User: A phenylalanine set among aspartates near the C-terminus marks this site on a DUF7716 domain-containing protein from bacteria. The binder is a nanobody.

Target sequence: MIKFIGIKNLIDSKENLSDYGFIYTLRNDDVETREGLLKCTFLLPENENDELLIESNKDYKNWLESPTFTDVVNNYMENHSDAATHSLINAVLHYWNHDDFLD

Starting nanobody: EVQLLESGGGLVQPGGSLRLSCAASGFTISFHQMSWVRQAPGKGPEWVSGIYSYSGPTYYADSVQGRFTISRDNSKNTLYLQMNSLRAEDTAVYYCARVKLTGFFLGKVTVEIKSRGQGTLVTVSS

Folding the sequences together gives this model.
């Protein structure tokens, strides 16, 4: 199980995330605000045992898929050189709310 | 208005090949998860293959792995399914769909269909 505290650390690791599957958060984590995402615990399963643990435990919820998250961040950065962290978080929230990329 | 139009279905012998196309309008396919879903006569829908947005990792149901290839051409806003080594059990109406994955567990994929086309019939018969 790979674990990140806060979306900044997740963004910094985007090139090392899975090609498949979901990123998970704690059920009570706030994924709807910037402040919430800065404090979320992000969990990535590394194997089938990790998937079974997450599936068997109601304290976890799925969030974005790893490739989707990476694509959202990379697409924004390709269109906005030197993007600040808060702008990247806003692009992620836009996708979460609209199932569409922020230009 | 979101529209998906499938084409390329037909009658083919076992072991044959077909290439399905799906022309999309009203949205940009590279920004969305896209799938092919099929429905055989008298059966419920079966997810066949998917492609992630933008960077485009592809994934497949076990029943088609190694025989089918999903792809897209972003300049034409078009999704494709190359189907090789066709079998009688591949007979179905094939739908192009914009989807949201709802589960990825032990190799099983579940999706919510956001929009789909009217489908194209593939018949594999001697």
């Amino acid at each position: 199980m790979i674990k990140f505290i806060g979306i900044k650390n997740l963004i910094d690791s985007k090139e090392n995330l899975s090609d498949y599957g979901f990123i998970y958060t704690l059920r009570n984590d706030d994924v709807e605000t910037r402040e919430g995402l800065l404090k979320c615990t992000f969990l990535l399963p590394e194997n089938e045992n990790d998937e079974l643990l997450i599936e068997s435990n109601k304290d976890y919820k799925n969030w974005l898929e790893s490739p989707t998250f990476t694509d959202v961040v990379n697409n924004y950065m390709e269109n906005h050189s030197d993007a600040a962290t808060h702008s990247l978080i806003n692009a992620v929230l836009h996708y979460w709310n609209h199932d569409d990329f922020l230009d | 208005e979101v529209q998906l139009l499938e084409s390329g279905g037909g009658l083919v012998q076992p072991g044959g090949s077909l290439r399905l196309s799906c022309a999309a309008s009203g949205f940009t396919i590279s920004f969305h998860q896209m799938s092919w879903v099929r429905q055989a006569p008298g059966k419920g829908p079966e997810w066949v293959s998917g492609i992630y947005s933008y960077s485009g990792p592809t994934y497949y149901a076990d029943s088609v792995q190694g025989r089918f290839t999903i792809s897209r051409d972003n300049s034409k806003n078009t999704l494709y399914l190359q189907m090789n080594s066709l079998r009688a059990e591949d007979t179905a109406v094939y739908y192009c769909a914009r989807v949201k994955l709802t589960g990825f567990f032990l190799g099983k994929v579940t999706v919510e269909i956001k929009s789909r086309g009217q489908g194209t019939l593939v018949t594999v018969s001697s």

How do the two meet?

Advisor: All structures and outcomes here are computed, and none is measured. Numbering runs sequentially along each chain, with no antibody scheme. The binder's CDR1 and CDR2 meet that phenylalanine, target F101, along with target E65, P67 and D71. CDR3 covers target Y20 to F22 and an acidic helix spanning E48 to E55. Each step makes an edit to the working design, meaning the best nanobody so far, and is compared with it.

User: How does binding shift, if at all, with S53Y?

Advisor: It is predicted to shift downward. In CDR2, S53 hydrogen-bonds to target D71 and rests against target F101. The tyrosine variant has no reliably modelled placement, but its ring may be too large for this spot. Serine stays.

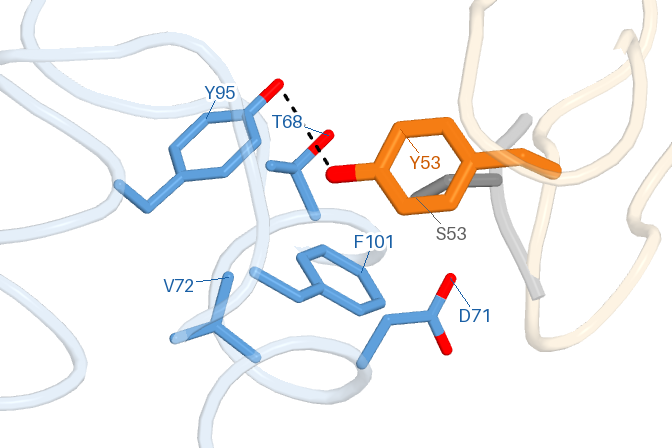
S53Y near target T68, D71 and F101, with the old side chain gray, the new one orange and target residues blue. The close-ups each come from a single predicted structure, whose polar contacts are dashed; the discussion ignores those that don't recur across predictions.

User: Does Y52H disrupt association with the target?

Advisor: Yes, predicted association is disrupted. Y52 in CDR2 lies against target Y20, E65 and P67 and hydrogen-bonds to the backbone of target G21. Histidine's contacts are uncertain, though it is plausibly too short to do the same job. The edit is dropped.

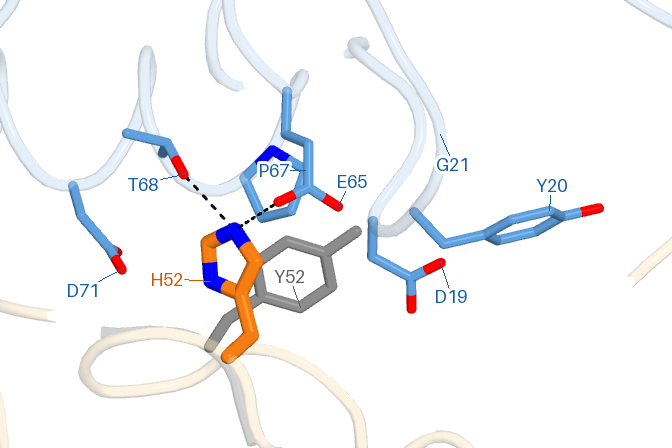
Y52H with target Y20, G21, E65 and P67.

User: Does Y54R lose or gain affinity?

Advisor: Neither gain nor loss is predicted. Y54 in CDR2 touches target D71 and E78, hydrogen-bonding to the latter. Arginine lies along target D71 and N75 and forms a salt bridge with E78, while binder K100 gains contact with target D99. This looks like an even trade, and tyrosine stays.

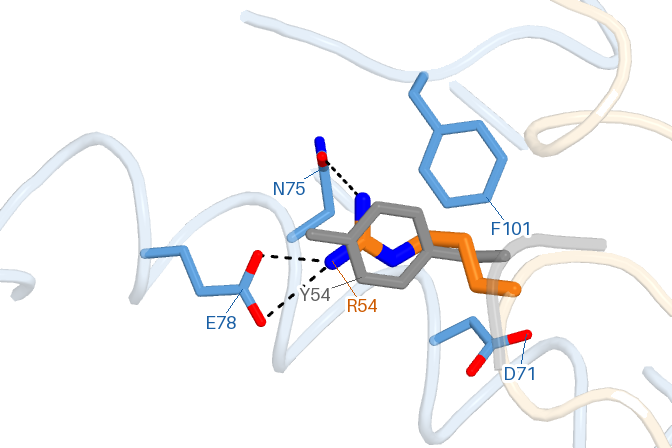
Y54R beside target D71, N75 and E78.

User: Does S53A leave binding intact?

Advisor: Yes, and it improves predicted binding. Alanine gives up serine's hydrogen bond to target D71 and its contact with target F101, and only grazes D71. Binder Y54 also loses its hold on target E78. These losses do not explain the gain, but S53A enters the working design.

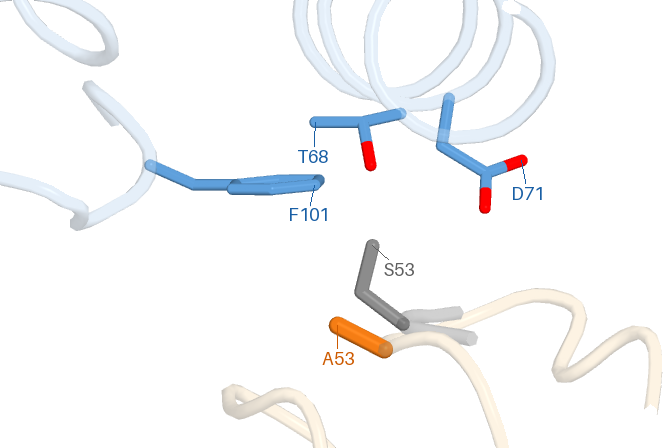
S53A beside target T68, D71 and F101.

User: Should Y52F go into affinity maturation?

Advisor: No, it is expected to undermine binding severely. Phenylalanine keeps the ring that meets target Y20, E65 and P67 but lacks the hydroxyl, the likely partner of the target G21 backbone. The variant cannot be placed with confidence, yet so large a loss from removing one oxygen suggests that the hydroxyl matters greatly.

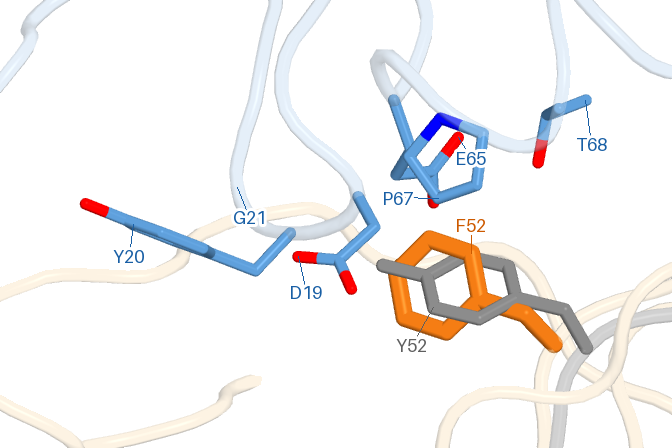
Y52F among target Y20, G21, E65 and P67.

User: Which way, if any, does K100E move binding?

Advisor: Predicted binding moves far downward. K100 in CDR3 only brushes target D99, and the glutamate variant has no dependable pose. The likely cause is repulsion, since a negative charge replaces a positive one next to an acidic stretch of the target. Lysine stays.

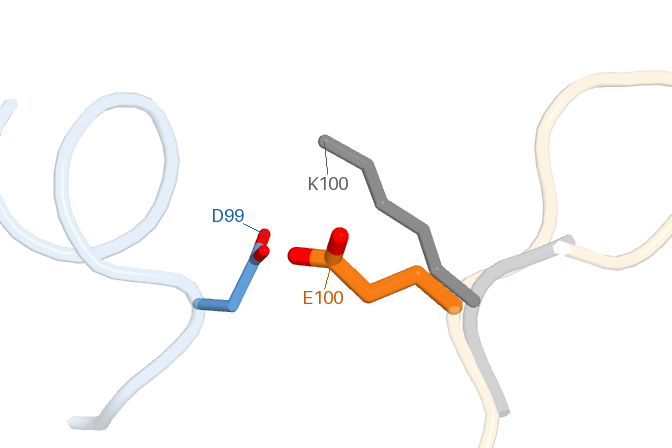
K100E, laid onto the earlier design's pose, near target D99.

User: Does P57I disrupt association?

Advisor: No, modelled association is promoted. The CDR2 proline rests on target P67, whereas isoleucine reaches target D19. Binder A53 now meets target F101, and binder Y54 leaves F101 for target N75 and a hydrogen bond to E78. Binder Y52 loses its bond to target G21 and is now bonded to target E65. Replacing the rigid proline may let the loop settle differently. P57I is carried forward.

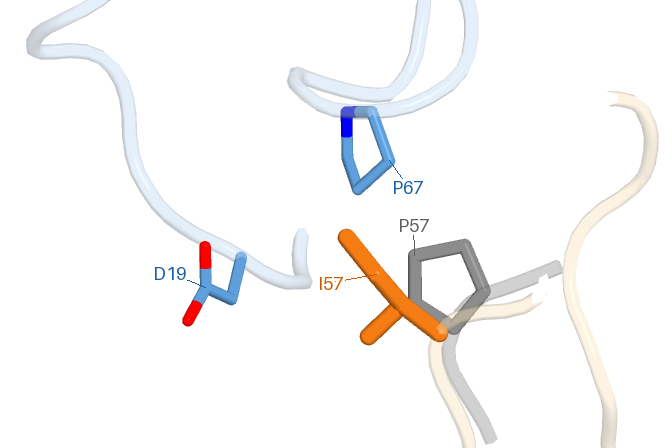
P57I with target D19 and P67.

User: Does Y52M gain or lose affinity against the working design?

Advisor: It loses a great deal of predicted affinity. Binder Y52 hydrogen-bonds to target E65 and presses against E65 and P67. Methionine, whose placement is unresolved, offers neither ring nor hydroxyl. Together with histidine and phenylalanine, this suggests that the position needs a polar tip at tyrosine's reach. Y52 stays.

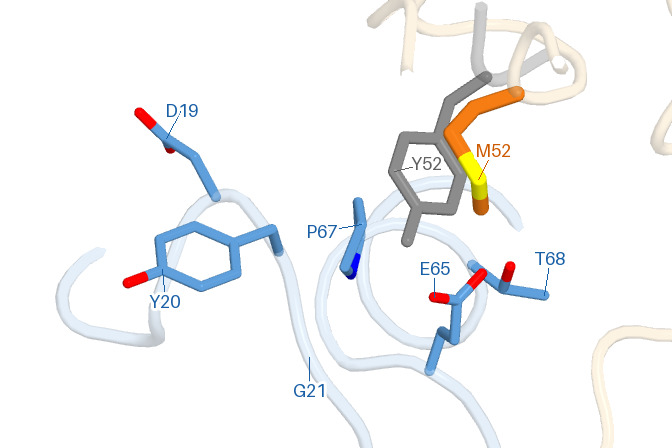
Y52M among target Y20, G21, E65 and P67.

User: Does G103Y leave binding intact?

Advisor: Yes, computed binding is essentially untouched. G103 in CDR3 skims target F22, and tyrosine merely skims F22 and E55. Binder I57 gains contact with target P67, while binder L106 loses target L52. The added ring seems to find little to hold, so glycine remains.

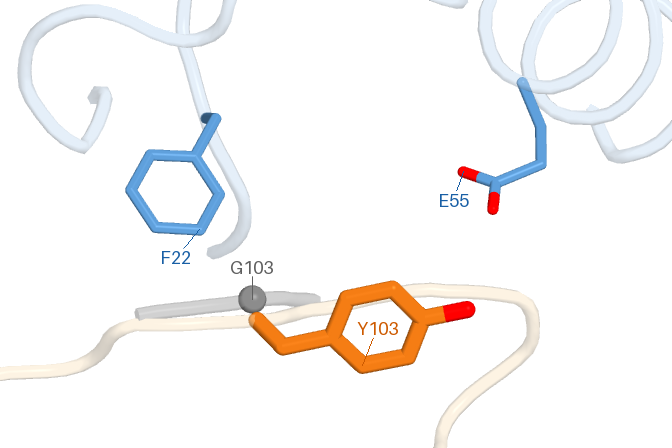
G103Y near target F22 and E55.

User: Does F104A belong in a maturation round?

Advisor: No, it is predicted to undermine binding. F104 in CDR3 covers target Y20, G21 and F22. Alanine still meets both aromatic residues but loses G21, and binder L106 loses target L52. A methyl group probably covers too little of this hydrophobic patch.

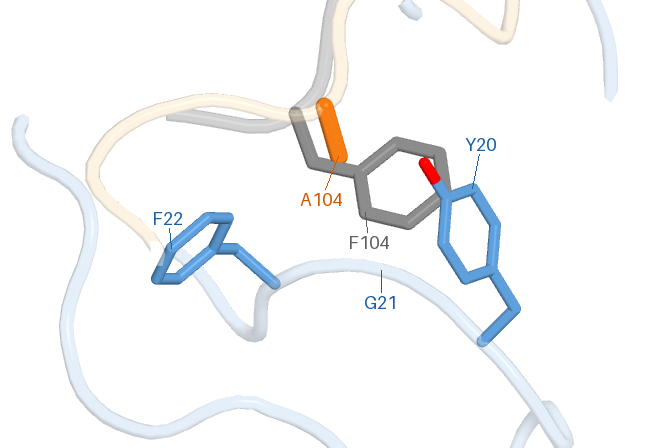
F104A against target Y20, G21 and F22.

User: How does binding shift, if at all, with Y54F?

Advisor: No real shift is predicted. Tyrosine contacts target D71 and N75 and hydrogen-bonds to E78, while phenylalanine lies against target N75 and F101. Binder I57 gains target P67, and binder Y52 loses its bond to target E65, so that particular bond may not be the whole reason Y52 matters. The hydroxyl of binder Y54 appears dispensable, but the working design is unchanged.

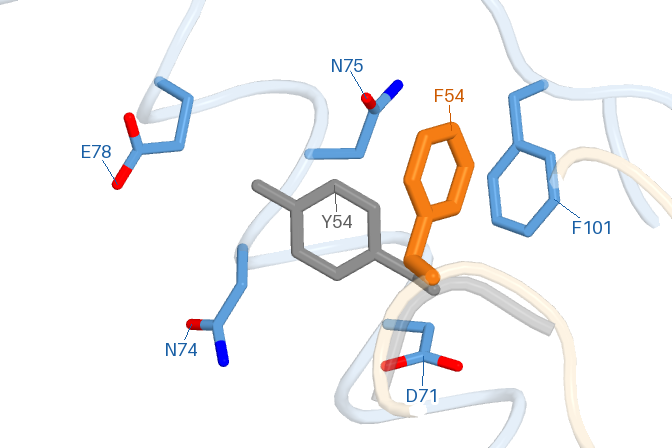
Y54F with target D71, N75, E78 and F101.

User: Does T102W disrupt the binder's association?

Advisor: Yes, predicted association is badly disrupted. T102 in CDR3 hydrogen-bonds through its backbone to target N62. No trustworthy pose emerges for tryptophan, whose bulk may keep the backbone from coming close enough. Threonine stays.

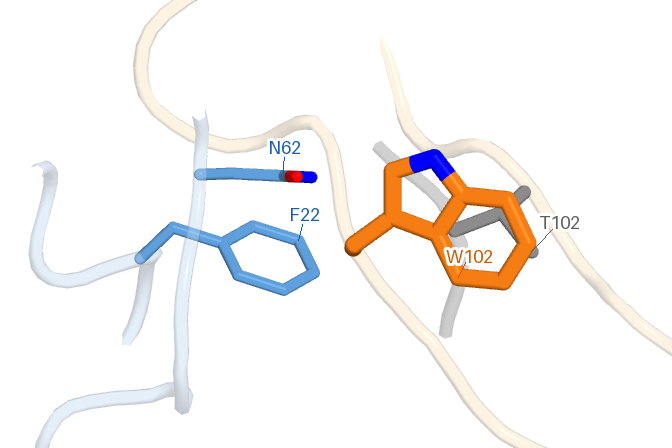
T102W, laid onto the earlier design's pose, near target F22 and N62.

User: Is affinity lost or gained with F31R?

Advisor: It is gained, by prediction. F31 in CDR1 hardly reaches target F101. Arginine lies against that residue, hydrogen-bonds to its backbone and forms salt bridges with target D100 and D103. A long, positive side chain appears well matched to this acidic tail. Binder Y54 also trades its bond to target E78 for contact with F101, and binder I57 gains target P67. F31R joins the working design.

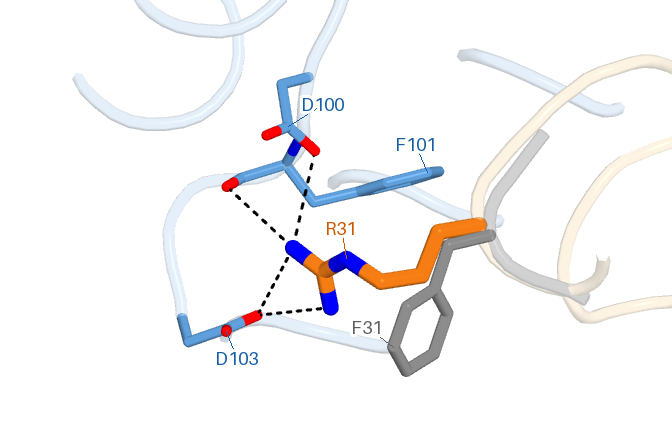
F31R beside target D100, F101 and D103.

User: Does F105H leave binding intact?

Advisor: No, it impairs modelled binding. F105 in CDR3 lies across target E51, L52 and E55. Histidine gains a hydrogen bond to E55 but loses the other two contacts. Acidic as this helix is, it seems to reward nonpolar coverage of its side-chain carbons more than one polar bond. The edit is dropped.

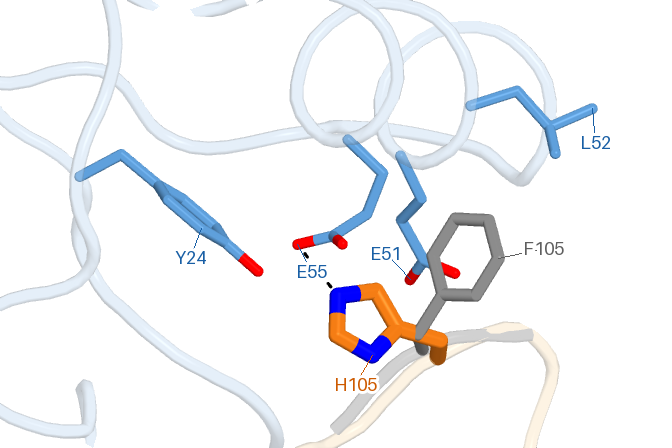
F105H with target Y24, E51, L52 and E55.

User: Should F104V go into affinity maturation?

Advisor: It is optional, as predicted binding seems unaffected. Valine touches target Y20, G21 and F22, just as phenylalanine does. Given the loss with alanine, the patch appears to need some hydrophobic bulk, though not necessarily a ring. The working design keeps F104.

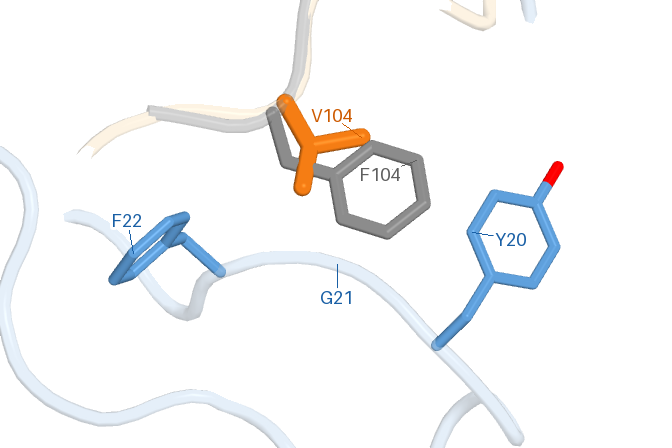
F104V against target Y20, G21 and F22.

User: What shift in binding, if any, comes with F105I?

Advisor: An upward shift is predicted. Isoleucine keeps phenylalanine's contacts with target E51 and E55 and exchanges target L52 for I54. Its branched, nonpolar shape may fit the helix surface more snugly, while preserving the coverage that histidine loses. F105I is carried forward.

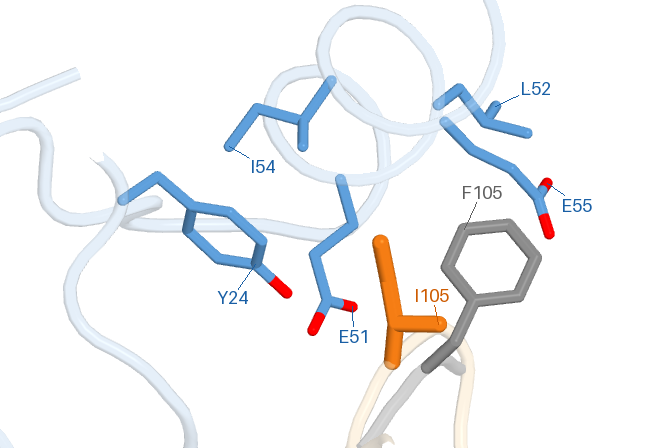
F105I with target E51, L52, I54 and E55.

User: Does R31H disrupt association?

Advisor: Yes, computed association is disrupted. Histidine only grazes target F101, losing arginine's bond to that backbone and both salt bridges to target D100 and D103. Shorter and mostly neutral, it probably lacks the necessary reach and charge, as phenylalanine does. Arginine stays.

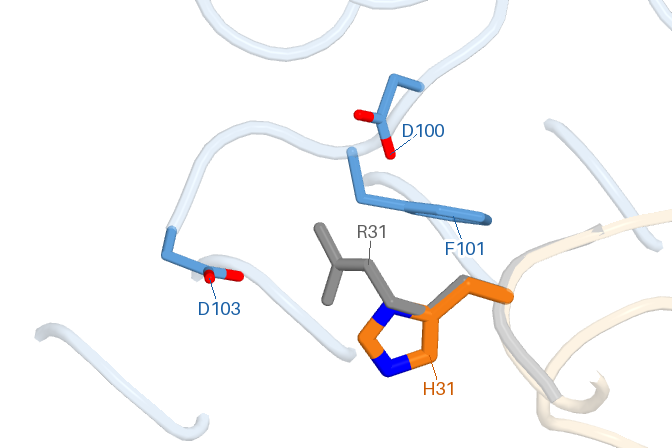
R31H beside target D100, F101 and D103.

User: Which design comes out best overall?

Advisor: The nanobody carrying F31R/S53A/P57I/F105I does. It is predicted to bind far better than the starting one, and its interface is modelled with confidence.

Final sequence: EVQLLESGGGLVQPGGSLRLSCAASGFTISRHQMSWVRQAPGKGPEWVSGIYAYSGITYYADSVQGRFTISRDNSKNTLYLQMNSLRAEDTAVYYCARVKLTGFILGKVTVEIKSRGQGTLVTVSS

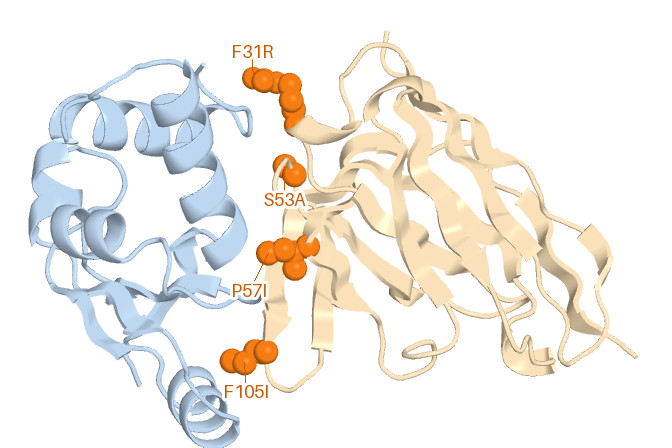
The whole final complex, with the target pale blue, the binder pale orange and the side chains of F31R/S53A/P57I/F105I as orange spheres.

User: What does this target want from a binder?

Advisor: The predictions favor positive charge facing the acidic tail, with binder R31 pairing with target D100 and D103, and binder K100 with target D99. In CDR2 they favor tyrosine at 52, a small alanine at 53 and isoleucine at 57, while 54 accepts tyrosine, phenylalanine or arginine. In CDR3 they favor nonpolar side chains: phenylalanine or valine at 104 over target Y20 to F22, and isoleucine at 105 against the helix.

Binder Q33 and L101 at target E65, binder S55 at target D71 and binder L106 on the helix also carry the modelled interface, though no step tests them.

The edits to avoid in the binder, by these predictions, are replacing Y52, making 100 acidic, putting a large ring at 53 or 102, shrinking 104 to alanine, and placing histidine at 31 or 105.